Mutating a minibinder against a TrmH family RNA methyltransferase

The target, a TrmH family RNA methyltransferase from Rikenellaceae or possibly one domain of it, has this sequence: MLTKAEIKRIRSLGDKAGRQAEGLFAAEGEKLVGELLASGLAVRGVYRTGENVTAAEMGRISFLKTPTPVLAVAEIPSFPAAEPGDGGLCLALDDVQDPGNVGTIIRLADWFGVRDVYCSPATADCWSPTGVQATMGAVLRVRVPYA

The starting design is a minibinder of 94 residues: MKLLELAKKGKSFTVETDPSKAEVSAEEVEIDGQKYAEINLTINGEKYEILFPLDEEGELEPDRPYISARKKKDDTVVLYEWKDGELKKEVLKR

The site has a helical part and a strand part. On the target's helices, I105, L108, W111 and F112 offer hydrophobic surface beside the polar N101, T104 and R107. Next to them a strand runs from C90 to D94, with Y118 and the loop from A81 to P84 nearby. The binder covers both parts, mostly with its own strands.

All structures and outcomes described here come from computation, and none has been tested experimentally. Each variant is built on and compared with the reference, the best design up to that point.

The first variant, L6A, is predicted to bind about as tightly as the starting design. L6, in the binder's helix, rests on the target's F112, whereas alanine keeps no lasting contact. The binder's L3, F13 and I39 also cover F112, which may make this leucine dispensable. The reference is unchanged.

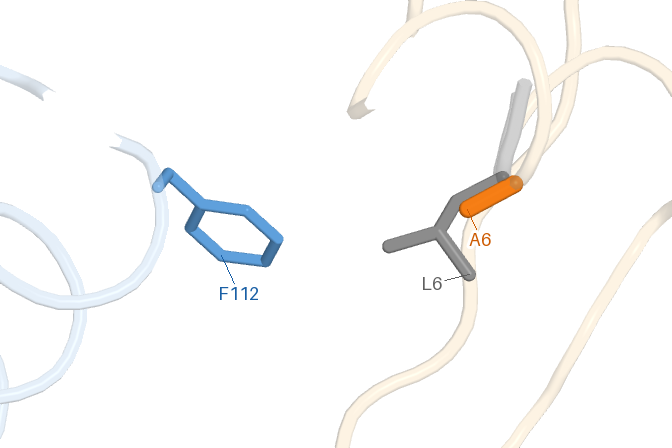
L6A beside the target's F112, with the old side chain in gray, the new one in orange and target residues in blue. Dashes in these pictures mark polar contacts in a single prediction; only those that persist from model to model count as bonds in the text.

Y48V is computed to be unfavorable. From the binder's fourth strand, Y48 lies against the target's V96, N101 and I105 and forms a hydrogen bond with N101. With valine, the complex cannot be placed with confidence, so no new contacts can be described. Valine may be too short to fill the space, and tyrosine is retained.

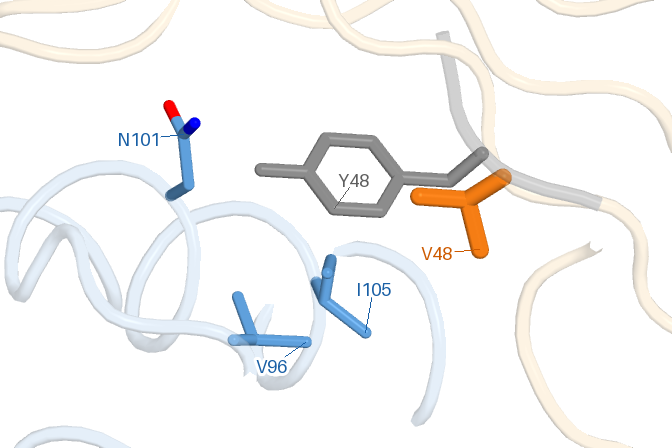
Y48V with the target's V96, N101 and I105.

Together, E46M and L87F are computed to be neutral. Methionine gives up the hydrogen bond from E46 to the target's N101 and only grazes that residue. In the binder's last strand, phenylalanine keeps the leucine's contact with the target's Y118 and also reaches P84. A loss and a gain may cancel, or both may be unimportant. Neither mutation is kept.

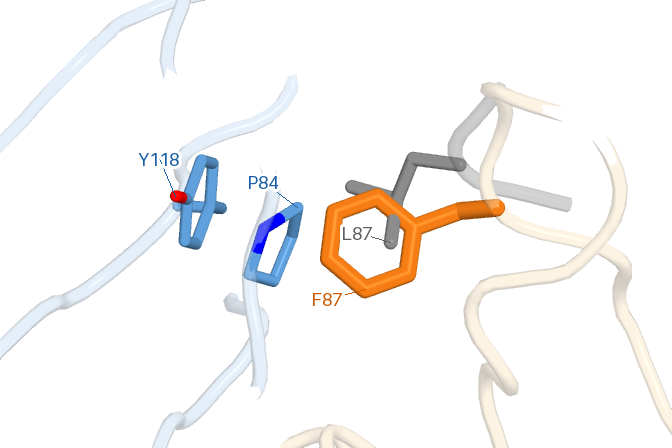
L87F with the target's P84 and Y118.

The variant with V15L and D18Y is expected to be a stronger binder and becomes the reference. In the first strand, V15 lies on the target's L108 and W111, while leucine lies on R107 and L108. In the following loop, D18 only brushes the target's Q133, A134 and M136, but tyrosine settles against L64 and Q133. Elsewhere, the binder's Y66 gains contact with the target's P84 and Y118. The larger side chains plausibly bury more surface, though their contributions cannot be separated.

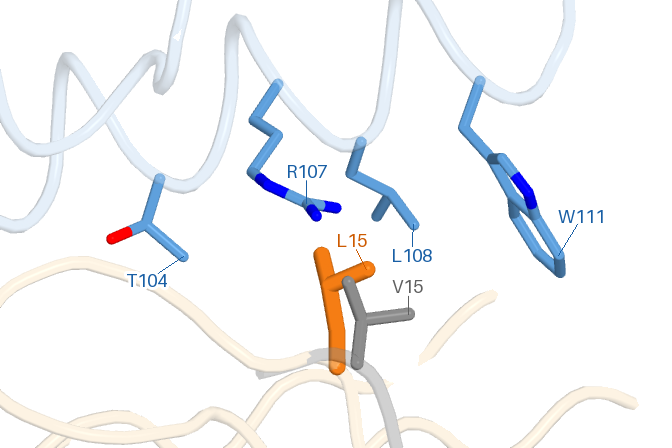
V15L with the target's T104, R107, L108 and W111.

Combining M1H with I50H is computed to be unfavorable. The binder's first residue goes from no stable contact to a glancing one with the target's L89 and F112. In the fourth strand, histidine meets the target's L91 as I50 does, but the binder's Y66 loses the target's P84, C90 and Y118. A polar ring probably suits a leucine neighbor less well than isoleucine does, although M1H may share the cost. Both mutations are discarded.

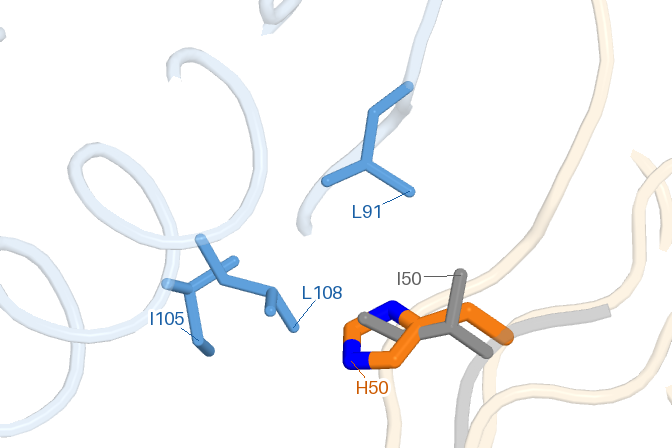
I50H with the target's L91, I105 and L108.

I67P is predicted to bind more tightly and is carried forward. This position, in the binder's fifth strand, makes a backbone hydrogen bond with the target's A92 both before and after the mutation, and proline adds packing against L91. Having no amide hydrogen, proline must bond through its carbonyl. Its ring also restricts the backbone, which may hold this segment in a shape suited to pairing with the target's strand.

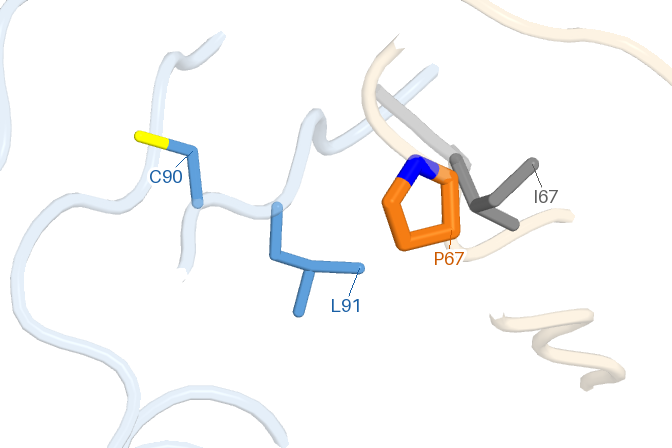
I67P with the target's C90 and L91.

The variant carrying I39V and Y80N is computed to be favorable and takes over as the reference. Valine in the third strand retains the isoleucine's contact with the target's F112. In the sixth strand, Y80 rests on the target's A92, which asparagine scarcely reaches. Meanwhile the binder's Y66 gains the target's L91 and A92, and its S68 forms a hydrogen bond with D94, although P67 loses its packing on L91. Smaller side chains may let the fifth strand settle differently, but neither mutation can be credited alone.

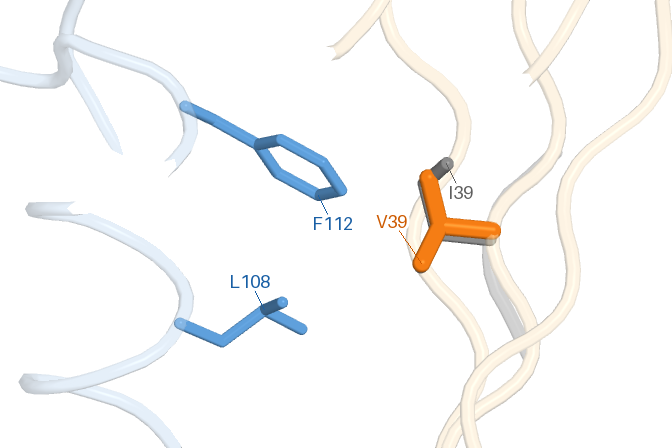
I39V with the target's L108 and F112.

T17D is predicted to bind more weakly, so threonine stays. From its loop, the binder's T17 packs against the target's T104 and forms hydrogen bonds with both T104 and the backbone of A134. Aspartate keeps none of these and makes only marginal contact with the target's R107 and M136. Threonine's hydroxyl, which can donate as well as accept a hydrogen bond, probably fits here in a way that a carboxylate cannot, even near an arginine.

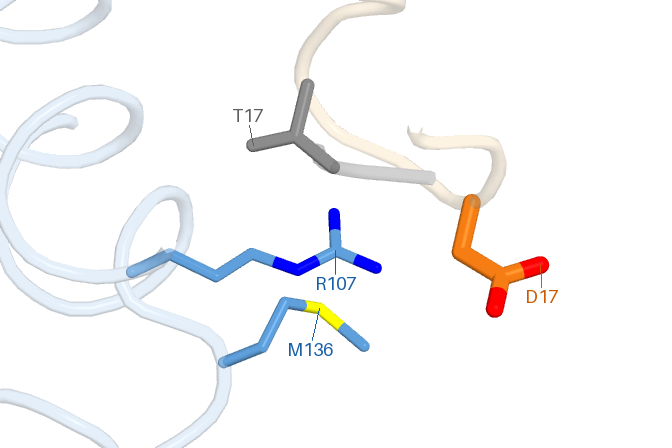
T17D with the target's R107 and M136, the old binder being overlaid on the new pose.

W82F leaves predicted binding essentially unchanged and is not adopted. In the binder's sixth strand, tryptophan lies along the target's A82, E83 and P84. Phenylalanine loses A82 but holds the others, so a smaller aromatic ring appears sufficient for this loop.

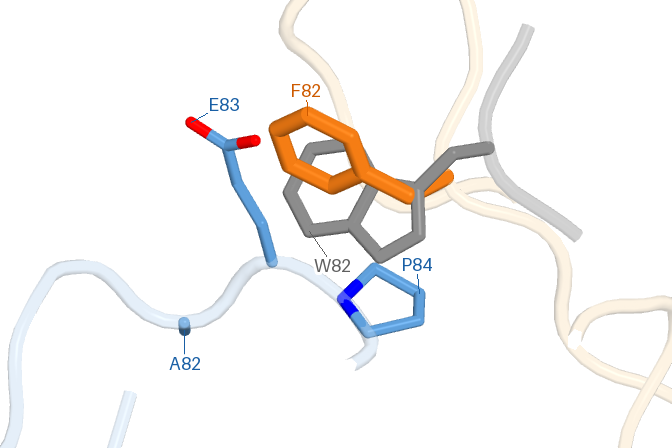
W82F with the target's A82, E83 and P84.

The Y48E variant is expected to be a much weaker binder, and it is dropped. Glutamate loses the tyrosine's packing on the target's V96, N101 and I105 and its hydrogen bond to N101, which it now hardly reaches. The hydrogen bond from the binder's S68 to the target's D94 also disappears. A charge is probably costly beside valine and isoleucine, where it has little to replace the water it sheds.

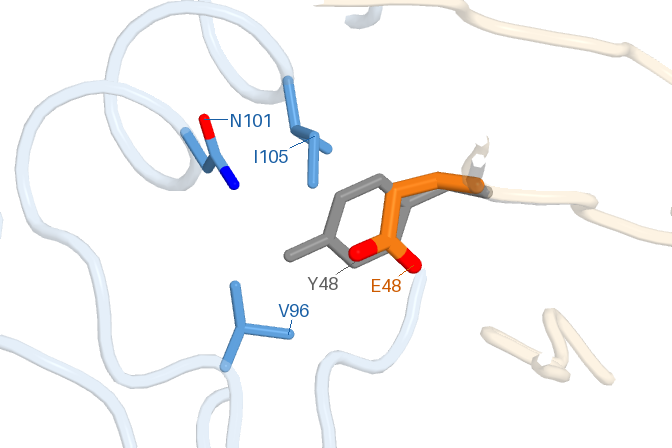
Y48E with the target's V96, N101 and I105.

The pair E16W and P67F is computed to be strongly unfavorable. Both positions keep their backbone hydrogen bonds, 16 with the target's R107 and 67 with its A92. However, the binder's T17 loses its bond to the target's A134, and its Y66 comes away from L91. Bulky rings may displace their neighbors, or the proline's rigidity may be missed, but the contacts do not show which mutation is responsible. The reference stands.

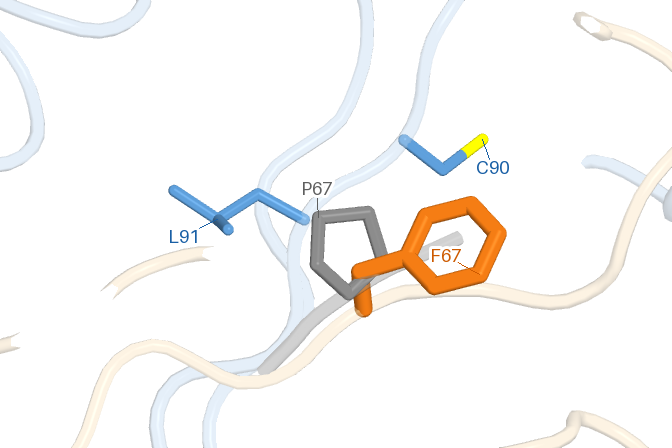
P67F with the target's C90 and L91.

Y48I is predicted to bind about as well as the reference, which keeps its tyrosine. Isoleucine holds on to the target's I105 while giving up V96 and N101, hydrogen bond included. That bond therefore seems dispensable. Taken with the valine and glutamate variants, this suggests that position 48 needs a hydrophobic side chain long enough to reach I105.

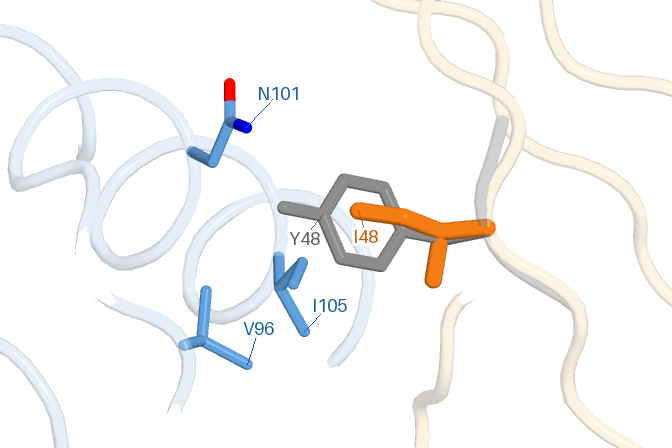
Y48I with the target's V96, N101 and I105.

P67I with N80Y restores the starting residues at both positions and is predicted to bind far more weakly. Isoleucine keeps the backbone bond to the target's A92 and packs on L91, while tyrosine regains packing on A92 and D94 and a hydrogen bond to D94. Yet the binder's Y66 loses the target's L91, A92 and Y118. Better contacts at the mutated positions thus seem to come at the expense of position 66. P67 and N80 remain in the reference.

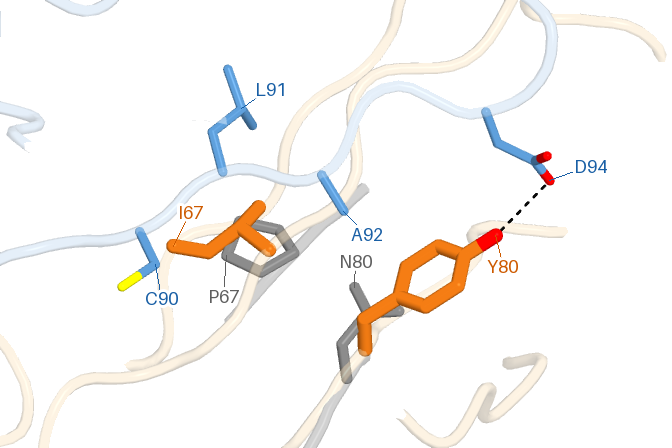
P67I and N80Y with the target's C90, L91, A92 and D94.

K2Y is computed to make little difference and is set aside. Near the binder's amino terminus, lysine and tyrosine both lie against the target's W111. The lysine's aliphatic stem may already supply what packing this position can offer.

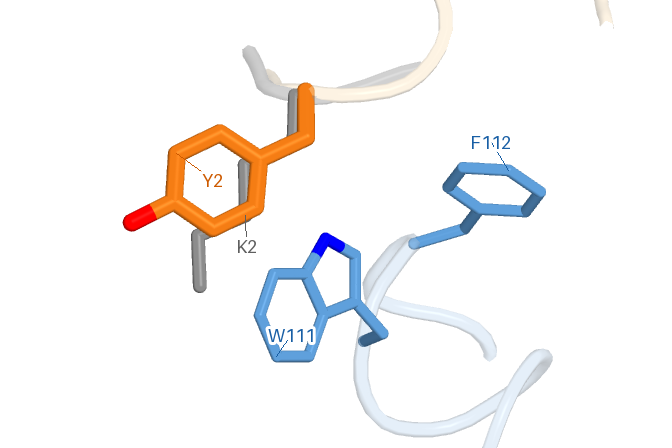
K2Y with the target's W111 and F112.

The variant with Y66R and A69G is expected to be a far weaker binder. In the fifth strand, Y66 spans the target's C90, L91, A92 and Y118, whereas arginine finds no stable partner. Glycine preserves the alanine's backbone bond to the target's A92 and adds one to D94. Losing a ring from a largely nonpolar patch is the likelier cause, though glycine may also loosen the strand. Neither mutation is carried forward.

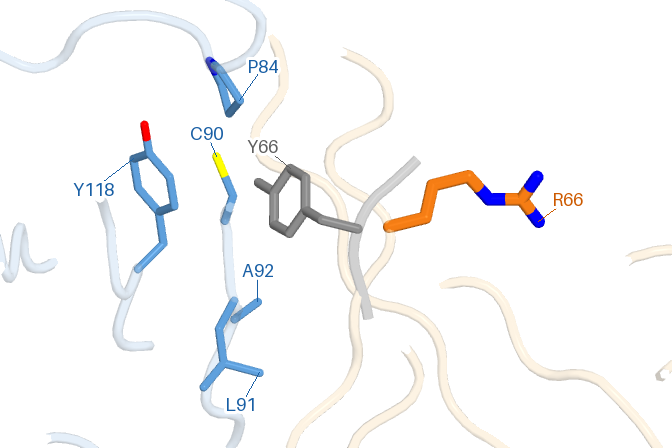
Y66R with the target's P84, C90, L91, A92 and Y118.

T17F together with Y18G is computed to be unfavorable, leaving the reference as it is. Phenylalanine lies on the target's T104 and R107 but cannot make the threonine's hydrogen bonds to T104 and A134. Glycine gives up the tyrosine's packing on the target's L64 and Q133. Either loss could account for the outcome, and the first agrees with T17D.

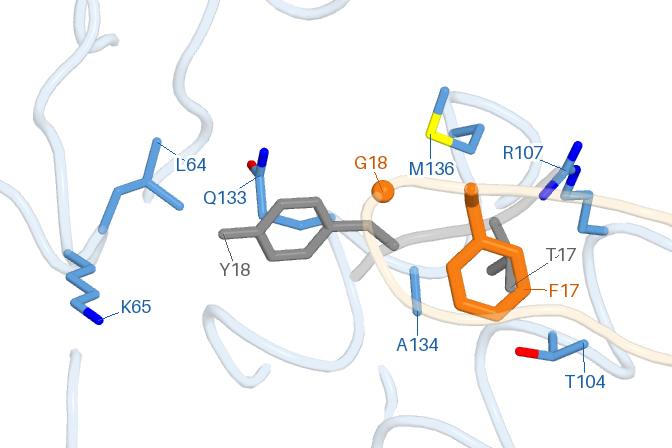
T17F and Y18G with the target's L64, K65, T104, R107, Q133, A134 and M136.

Y66F is predicted to bind more tightly and becomes the reference. Phenylalanine covers the same target residues as tyrosine, namely C90, L91, A92 and Y118, while the binder's W82 gains the target's A81 and Y118. The ring appears to be what this patch needs, and removing the hydroxyl may spare the cost of burying a polar group.

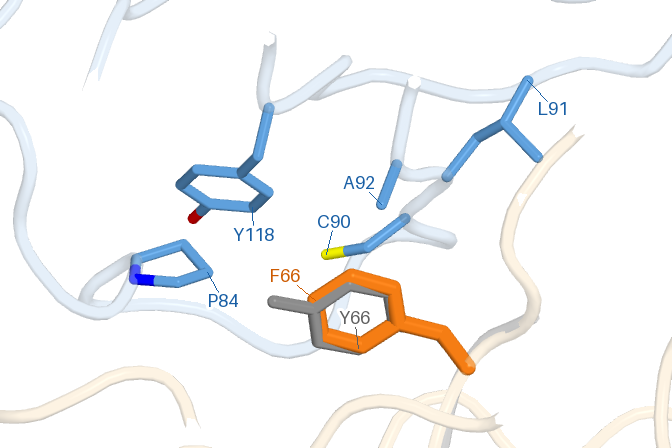
Y66F with the target's P84, C90, L91, A92 and Y118.

This last variant is the best overall. It carries V15L, D18Y, I39V, Y66F, I67P and Y80N, has a confidently modelled interface, and is expected to be a far stronger binder than the starting design.

Its sequence is: MKLLELAKKGKSFTLETYPSKAEVSAEEVEIDGQKYAEVNLTINGEKYEILFPLDEEGELEPDRPFPSARKKKDDTVVLNEWKDGELKKEVLKR

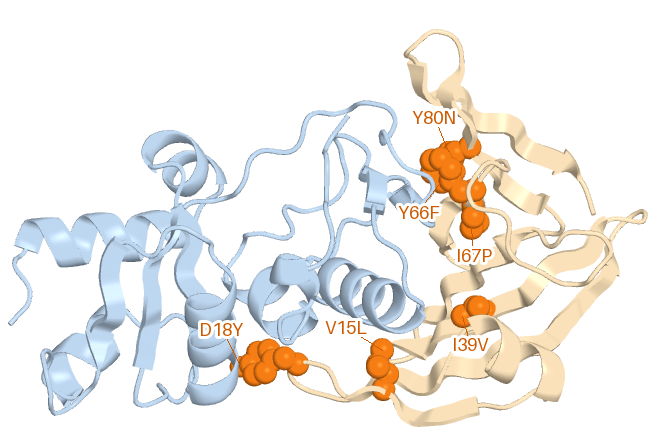
The final complex, with the target in pale blue, the binder in pale orange and side chains that differ from the start as orange spheres.

Along the target's strand, the predictions favor backbone pairing with A92, with proline at binder position 67 and a nonpolar aromatic ring at 66 covering C90, L91, A92 and Y118. A small residue at 80 accompanies this arrangement, although it is never tested alone. Along the target's helices, they favor a sufficiently long hydrophobic residue at binder position 48 against I105, and threonine at 17 for hydrogen bonds to T104 and A134. Leucine at 15 and tyrosine at 18 are favored as a pair, while binder positions 2, 6 and 82 tolerate the substitutions tried.

The predictions argue against glutamate or valine at binder position 48, aspartate at 17, and a joint return to isoleucine at 67 and tyrosine at 80. On the less direct evidence of paired mutations, they also discourage histidine at 50, arginine at 66, glycine at 18 and bulky rings at 16, 17 and 67.